Mutating a minibinder against an archaeal lumazine synthase

Target, 6,7-dimethyl-8-ribityllumazine synthase from an uncultured archaeon: MAEKKIRIAIVGSQFNLEITSPMLSEAISEAKRCGAEVAATAEVPGAYEIPFAVSKFLVRKDVDCVATVGAVIKGETKHDEAIMAAICSELLALSTRSGKPVGLGISGPGQTEEQAKARMKDYAHRSVHAALHMAALKI

Starting minibinder: GFRLVRSTKVKEGDDYYLILVFQNEEDLSQFYPLFFEATPEGEIIGAPGGFMLPLPADSEEAAFERALAAVRRFRAES

A model of the two together, with the target as the first chain:
Amino acid sequence: MAEKKIRIAIVGSQFNLEITSPMLSEAISEAKRCGAEVAATAEVPGAYEIPFAVSKFLVRKDVDCVATVGAVIKGETKHDEAIMAAICSELLALSTRSGKPVGLGISGPGQTEEQAKARMKDYAHRSVHAALHMAALKI
Amino acid sequence: GFRLVRSTKVKEGDDYYLILVFQNEEDLSQFYPLFFEATPEGEIIGAPGGFMLPLPADSEEAAFERALAAVRRFRAES
């Protein structure tokens, strides 16, 4: 039975490319393994810029969902929750307004570089899986 | 937009998570949960694809319980 391929866009951040470049590659590879079409990718300077790129992809007719991947490196520990909450609040608004899912695979900032590297594949895959699962959901 | 209405650190087994609940300012009956992996001190380790987008809960407590269920599923899959 042939179903239309889900068309996913993937946004990655460029901050700390040793971690984020492999995260983007893993997300692309996993989306294809899951049978999705990767319609577009974008890299942005850092995690704060992710919502902007997501907003550009969500308006595209050839994009059904967006996955985000990135690593946030700790600047000051006490601001971490506020930063992540702000990014996530903006992504929620973009997703609900467009009616298109956004997957989240942003690691940090409460981690070492070694921990980020160990998590990068799992977070990238989970972001893609979340986006694709929700895009397939009929409700 | 969305307003953060709850931020709670929870312990499951030997691990810690931070659960956030957002309320839709344009529809006060809609609540969206998120969870993060966290350190014991409450620092965010990351957001491991924990969105159940775009499905709101109809109360703050229901959103929190959905996030807690998601934490438990994440643990089972890890």
């Amino acid at each position: 039975m042939a179903e239309k391929k889900i068309r996913i866009a993937i946004v990655g951040s460029q901050f700390n490319l040793e971690i984020t470049s492999p995260m983007l590659s893993e997300a692309i590879s996993e989306a294809k393994r899951c049978g999705a079409e990767v319609a577009a990718t974008a890299e942005v300077p850092g995690a704060y810029e992710i919502p902007f790129a997501v907003s550009k992809f969500l308006v595209r007719k050839d994009v059904d969902c967006v996955a985000t991947v990135g690593a946030v490196i700790k600047g000051e520990t006490k601001h971490d929750e506020a930063i992540m909450a702000a990014i996530c609040s903006e992504l929620l608004a973009l997703s609900t307004r467009s009616g298109k899912p956004v997957g989240l695979g942003i690691s940090g900032p409460g981690q070492t570089e070694e921990q980020a590297k160990a998590r990068m594949k799992d977070y990238a895959h989970r972001s893609v899986h979340a986006a694709l699962h929700m895009a397939a959901l009929k409700i | 937009g969305f307003r953060l209405v709850r931020s709670t650190k929870v312990k499951e087994g030997d691990d810690y998570y931070l659960i956030l609940v957002f309320q839709n300012e344009e529809d006060l009956s809609q609540f969206y949960p998120l969870f993060f992996e966290a350190t014991p001190e409450g620092e965010i380790i990351g957001a491991p694809g924990g969105f159940m987008l775009p499905l709101p809960a109809d109360s703050e407590e229901a959103a929190f319980e959905r996030a807690l269920a998601a934490v438990r599923r994440f643990r089972a899959e890890s």

The binder's sheet lies against a target helix, with Phe2, Leu20, Phe22, Tyr32, Leu34 and Phe36 covering the stretch from target Met84 to Thr96. A long binder loop, roughly residues 43 to 55, runs along the target's Leu104 to Gly110, making backbone hydrogen bonds, and reaches the helix bearing Tyr123 and Arg126. Every target residue named here is numbered 80 or above, while the binder ends at 78.

All structures and outcomes below are computed predictions, and none comes from an experiment. Each step is compared with the parent sequence, meaning the best design up to that point.

1. Ser7→Thr/Glu37→Asn/Pro48→Ser/Gly49→Ser ranks worse. In the parent, Ser7 hydrogen-bonds to target Glu81, Glu37 hydrogen-bonds to Tyr123, and Pro48 rests against that same tyrosine. The variant cannot be placed reliably on the target. Replacing a rigid proline and a flexible glycine together may reshape the loop, but no single mutation can be blamed.

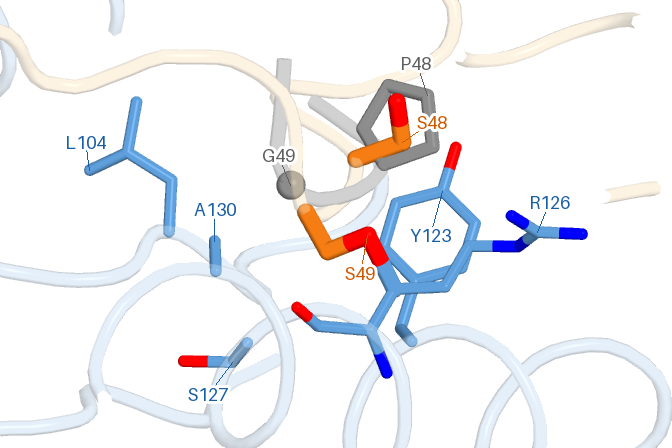
Gly49→Ser and Pro48→Ser near target Leu104, Tyr123 and Arg126, with old side chains gray, new ones orange and target residues blue. The close-ups each come from a single predicted structure, whose polar contacts are dashed; the discussion ignores those that don't recur across predictions.

2. Glu37→Gln/Leu53→Ile is also disfavored by the calculation. The neutral amide at strand position 37 only grazes target Tyr123, losing the carboxylate's hydrogen bond. In the loop, Ile53 trades faint contacts with Leu92, Ser95 and Met134 for packing against Lys100 and Pro101, which apparently does not compensate.

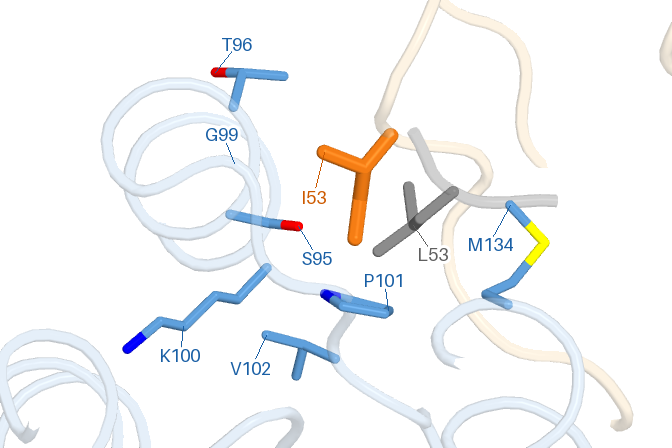
Leu53→Ile with target Ser95, Lys100, Pro101 and Met134.

3. Ala47→Leu/Pro48→Ile leaves the ranking about where it was. Leu47 keeps alanine's contact with target Leu104 and its backbone bond to Ile106, and extends to Met84 and Cys88. Ile48 adds Arg126 to the Tyr123 contact. The loop has room for these larger hydrophobic groups but gains nothing evident, so the parent stays.

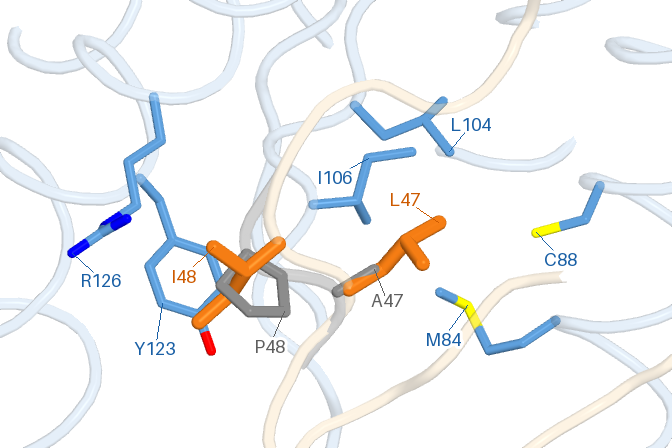
Ala47→Leu and Pro48→Ile with target Met84, Cys88, Leu104, Tyr123 and Arg126.

4. Glu37→His/Ala47→Met ranks far worse. No trustworthy binding mode emerges, so the fate of the bonds to target Tyr123 and Ile106 is unknown. Since leucine fits at 47, bulk alone is an unlikely explanation, and losing the acid at 37 may matter.

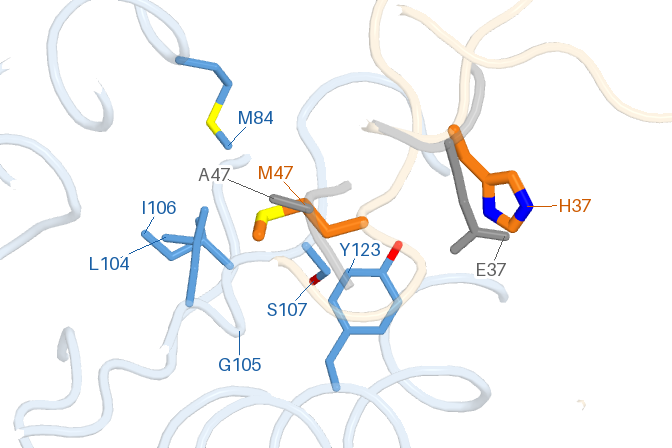
Ala47→Met and Glu37→His, laid onto the parent's pose, near target Leu104, Ile106 and Tyr123.

5. With Leu18→Gln/Glu37→Ala, the design ranks worse, and its placement is again uncertain. The parent's Leu18 leans from the sheet onto target Glu81, and alanine cannot replace Glu37's hydrogen bond to Tyr123. Every replacement of Glu37 has accompanied a decline, although always alongside other mutations.

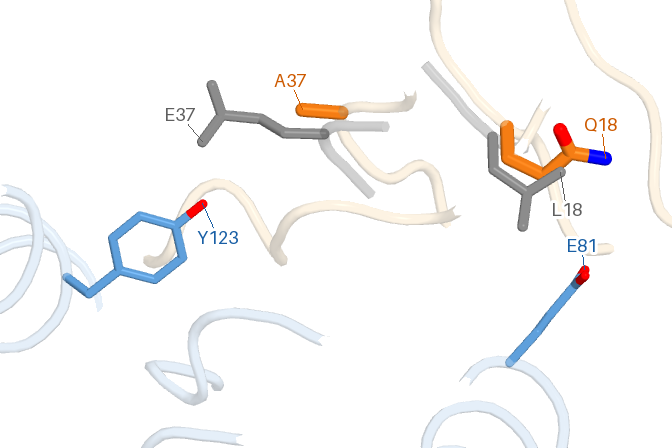
Leu18→Gln and Glu37→Ala near target Glu81 and Tyr123.

6. Leu18→Thr/Ala47→Gly/Leu53→Gln/Phe74→Val is disfavored. Thr18 hardly reaches target Glu81, and Gly47 loses both the Leu104 packing and the Ile106 backbone bond. Gln53 makes no lasting contact, nor does Val74 on the binder's helix, where phenylalanine lay against Arg126. Removing nonpolar surface in several places probably adds up.

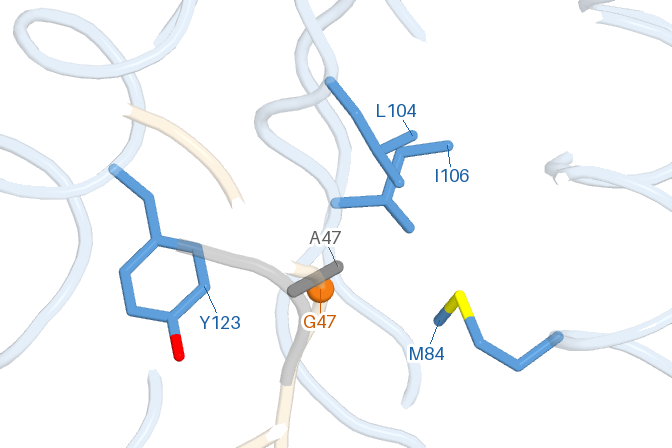
Ala47→Gly with target Met84, Leu104, Ile106 and Tyr123.

7. Gly49→Asp/Met52→Leu ranks better and becomes the parent sequence. Met52 only brushed target Met134, whereas Leu52 settles against both Ala130 and Met134, and binder Phe36 picks up Leu104. Asp49, like the glycine, has little contact. Leucine's fit to this nonpolar helix patch is a plausible cause, though neither mutation is tried alone.

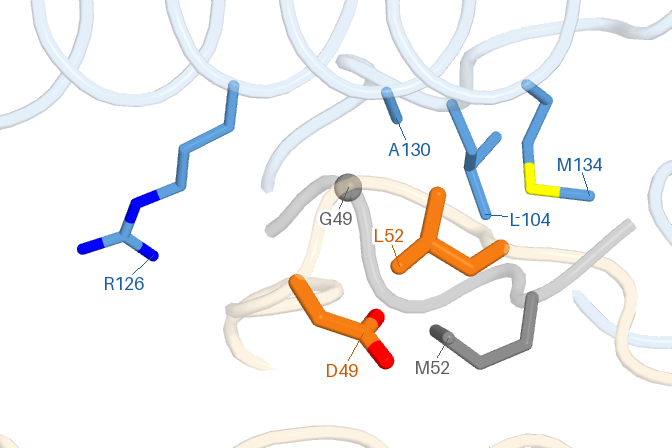
Met52→Leu and Gly49→Asp with target Leu104, Arg126, Ala130 and Met134.

8. Leu20→Trp is favored by the calculation and is carried forward. From the binder's second strand, leucine reached only target Ala85, while the indole spans Glu81, Met84 and Ala85. Alanine's small side chain likely leaves room for a broad ring against the helix. Elsewhere, Pro54 gains Leu137, while Phe36 loses Leu104 and Pro48 loses a backbone bond to Arg126.

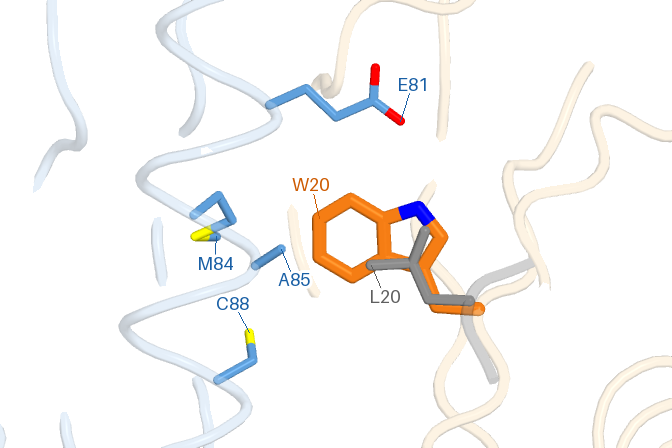
Leu20→Trp with target Glu81, Met84, Ala85 and Cys88.

9. Phe2→Pro/Phe51→Thr makes no real difference to the ranking and is not kept. On the first strand, Pro2 retains the backbone bond to target Ser89 and contact with Leu92 and Ala93, but no longer packs on Ser89 or Thr96. Thr51 touches Ala130 in place of Leu91 and Leu92. A new salt bridge from binder Glu37 to Arg126 may offset the loss of the rings.

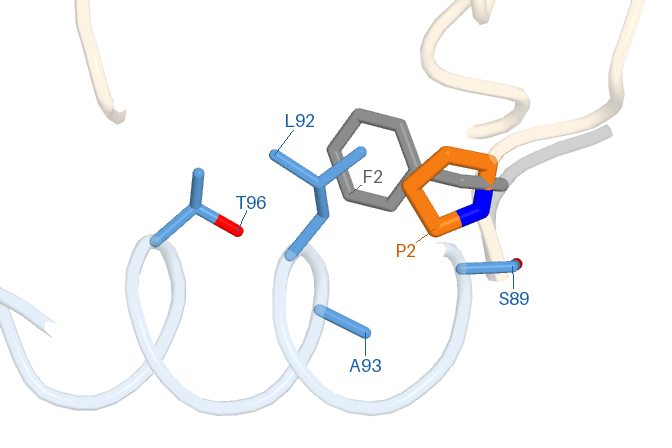
Phe2→Pro with target Ser89, Leu92, Ala93 and Thr96.

10. Pro54→Ala ranks level with the parent, which stays. Alanine gives up proline's contacts with target Met134 and Leu137, while Pro48 regains its bond to Arg126 and Ile45 stops packing on Gln111. The packing at this end of the loop seems dispensable.

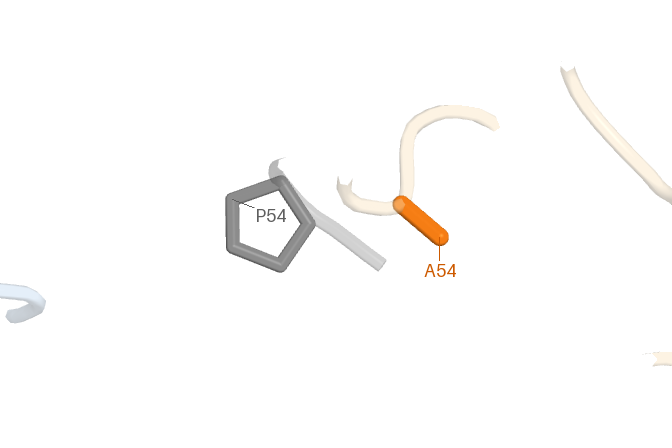
Pro54→Ala, with the old binder laid onto the new pose and no target residue close enough to draw.

11. The calculation strongly disfavors Leu34→His/Ile44→Val. Leu34 reached from the sheet to target Cys88 and Leu104, but histidine merely skims Leu92. Val44 keeps the backbone bond to Gly110 while losing Met84 and Gly108. New backbone bonds at binder Pro48 and Gly50 do not rescue it. A polar ring probably suits the greasy patch poorly, though the shorter residue at 44 may share the blame.

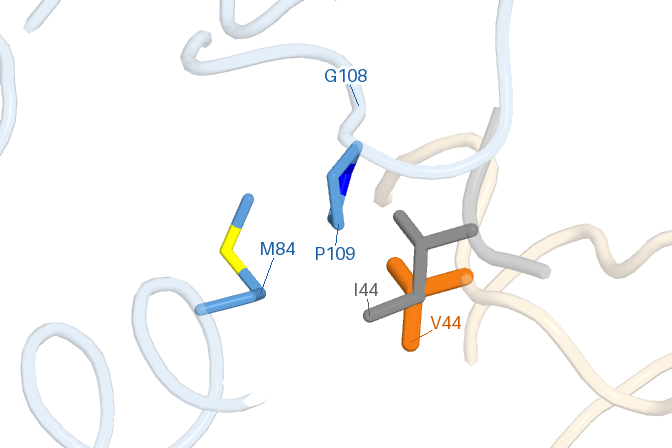
Ile44→Val with target Met84, Gly108 and Pro109.

12. Phe2→Trp/Leu4→Ala/Gly46→Glu/Gly50→Ser ranks far worse, with no dependable model of the complex. In the parent, Phe2 covers target Ser89, Leu92, Ala93 and Thr96, while the other mutated residues touch little or nothing. The loop glycines may permit backbone shapes that other residues resist, but the cause is unresolved.

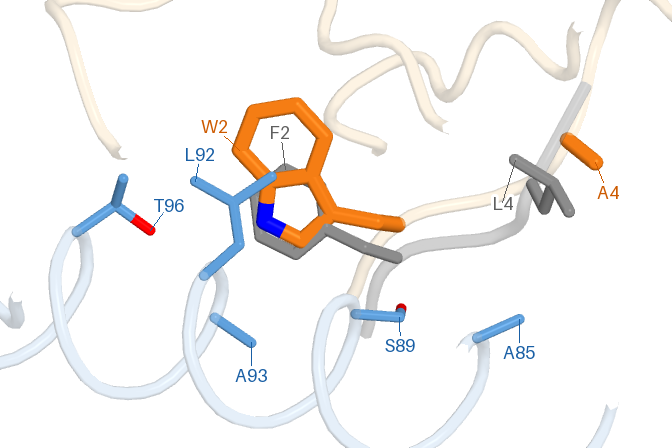
Phe2→Trp and Leu4→Ala near target Ala85, Ser89, Leu92, Ala93 and Thr96.

13. Ala47→Gln, on its own, ranks worse. Glutamine still touches target Leu104, but the backbone bond to Ile106 disappears. Binder Ile45, Phe51 and Pro54 lose packing on Gln111, Leu92 and Leu137 respectively, while Leu52 gains Leu91. This suggests that the loop as a whole sits differently.

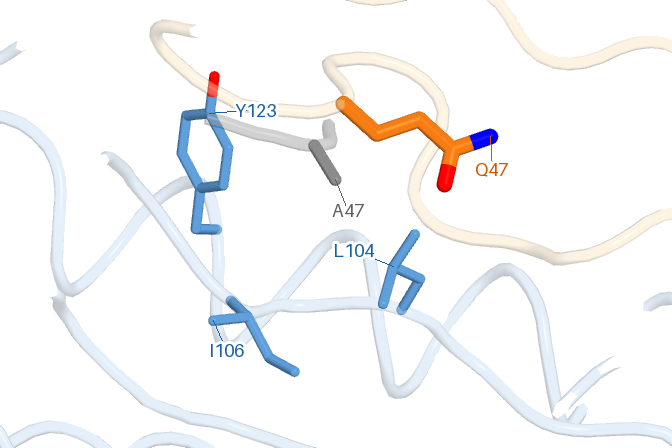
Ala47→Gln with target Leu104, Ile106 and Tyr123.

14. Ile45→Glu/Pro48→Trp is heavily disfavored. Glu45 keeps the backbone bond to target Gly108 and exchanges its Gln111 contacts for Arg119, including a salt bridge. Trp48 lies against Arg126, which proline only grazed. These attractive-looking contacts do not explain the drop.

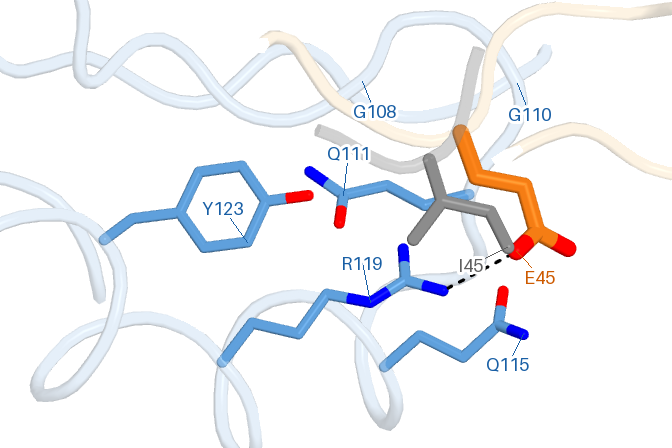
Ile45→Glu with target Gly108, Gln111 and Arg119.

15. Glu43→Lys/Ile44→Asn/Ala47→Lys/Leu55→Phe ranks better, and all of it enters the parent sequence. Glu43 had only faint contact with target Pro109 and Gly110, whereas Lys43 forms a salt bridge with Asp80 and rests on Glu81, a sensible match to this acidic patch. Asn44 keeps Met84 and the Gly110 bond and adds a hydrogen bond to Glu81 that involves the backbone. Phe55 touches Ile139 as leucine did.

Lys47 still contacts target Leu104 but, like Gln47, loses the Ile106 bond, so that bond is not essential. Here binder Gly50 gains a backbone bond to Leu104 and Pro48 one to Arg126, which may compensate.

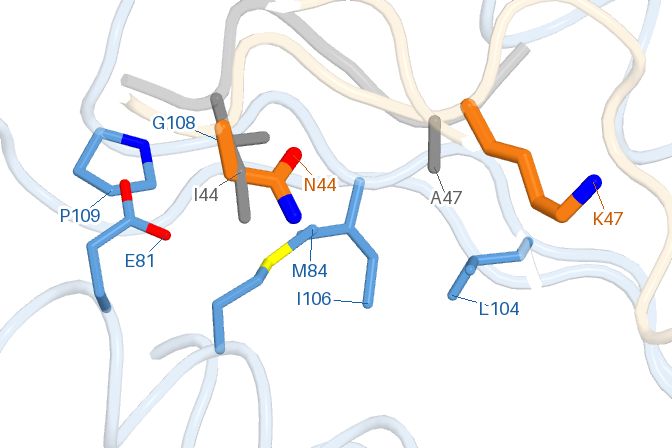
Ile44→Asn and Ala47→Lys with target Glu81, Met84, Leu104 and Ile106.

16. Asn44→Ile, a single reversion, ranks worse and is dropped. Isoleucine packs on target Met84, Gly108 and Pro109 and retains the Gly110 bond, but the Glu81 hydrogen bond goes. Binder Lys43 also loses its packing on Glu81, and Glu37 its salt bridge to Arg119. Asparagine therefore contributes in this background, perhaps by positioning the loop for polar contacts.

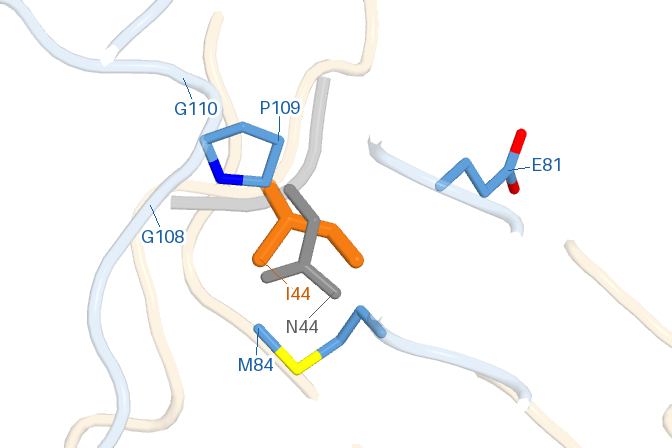
Asn44→Ile with target Glu81, Met84, Gly108, Pro109 and Gly110.

The best design is that of step 15, which also carries the mutations of steps 7 and 8. It ranks far better than the start, and its interface is predicted with confidence.

Final sequence: GFRLVRSTKVKEGDDYYLIWVFQNEEDLSQFYPLFFEATPEGKNIGKPDGFLLPFPADSEEAAFERALAAVRRFRAES

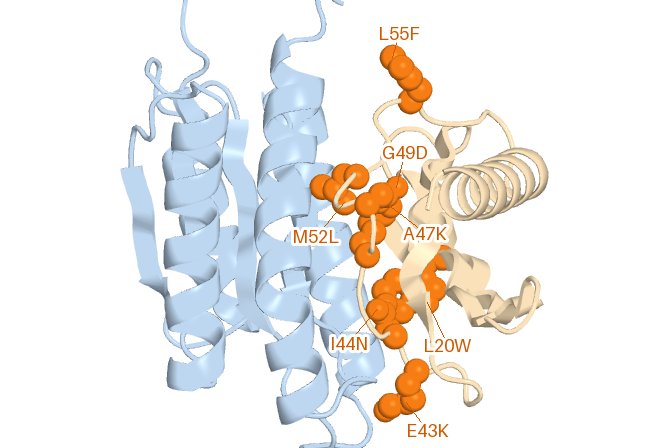
The final complex, with the target pale blue, the binder pale orange and side chains that differ from the start as orange spheres.

The predictions favor a hydrophobic sheet face over the target's Met84 to Thr96 helix, with Trp20 above Met84 and Ala85, supported by Phe22, Tyr32, Leu34 and Phe36. They favor a loop whose backbone pairs with target Gly110, Gly108 and Leu104 through binder positions 44, 45 and 50. Near the acidic Asp80 and Glu81, the preferred design has Lys43 and Asn44, and it keeps an acid at 37 facing Arg119 and a nonpolar Leu52 against Leu91, Leu92 and Val102. Positions 2, 51 and 54 appear more forgiving.

The calculations argue against Gln47 in the background tested and against Ile44 beside Lys43. Less certainly, since these mutations come in groups, they discourage replacing Glu37, putting a polar ring at 34 or an acid at 45, and filling in the glycines at 46 and 50. Extra contacts alone do not reliably improve predicted binding.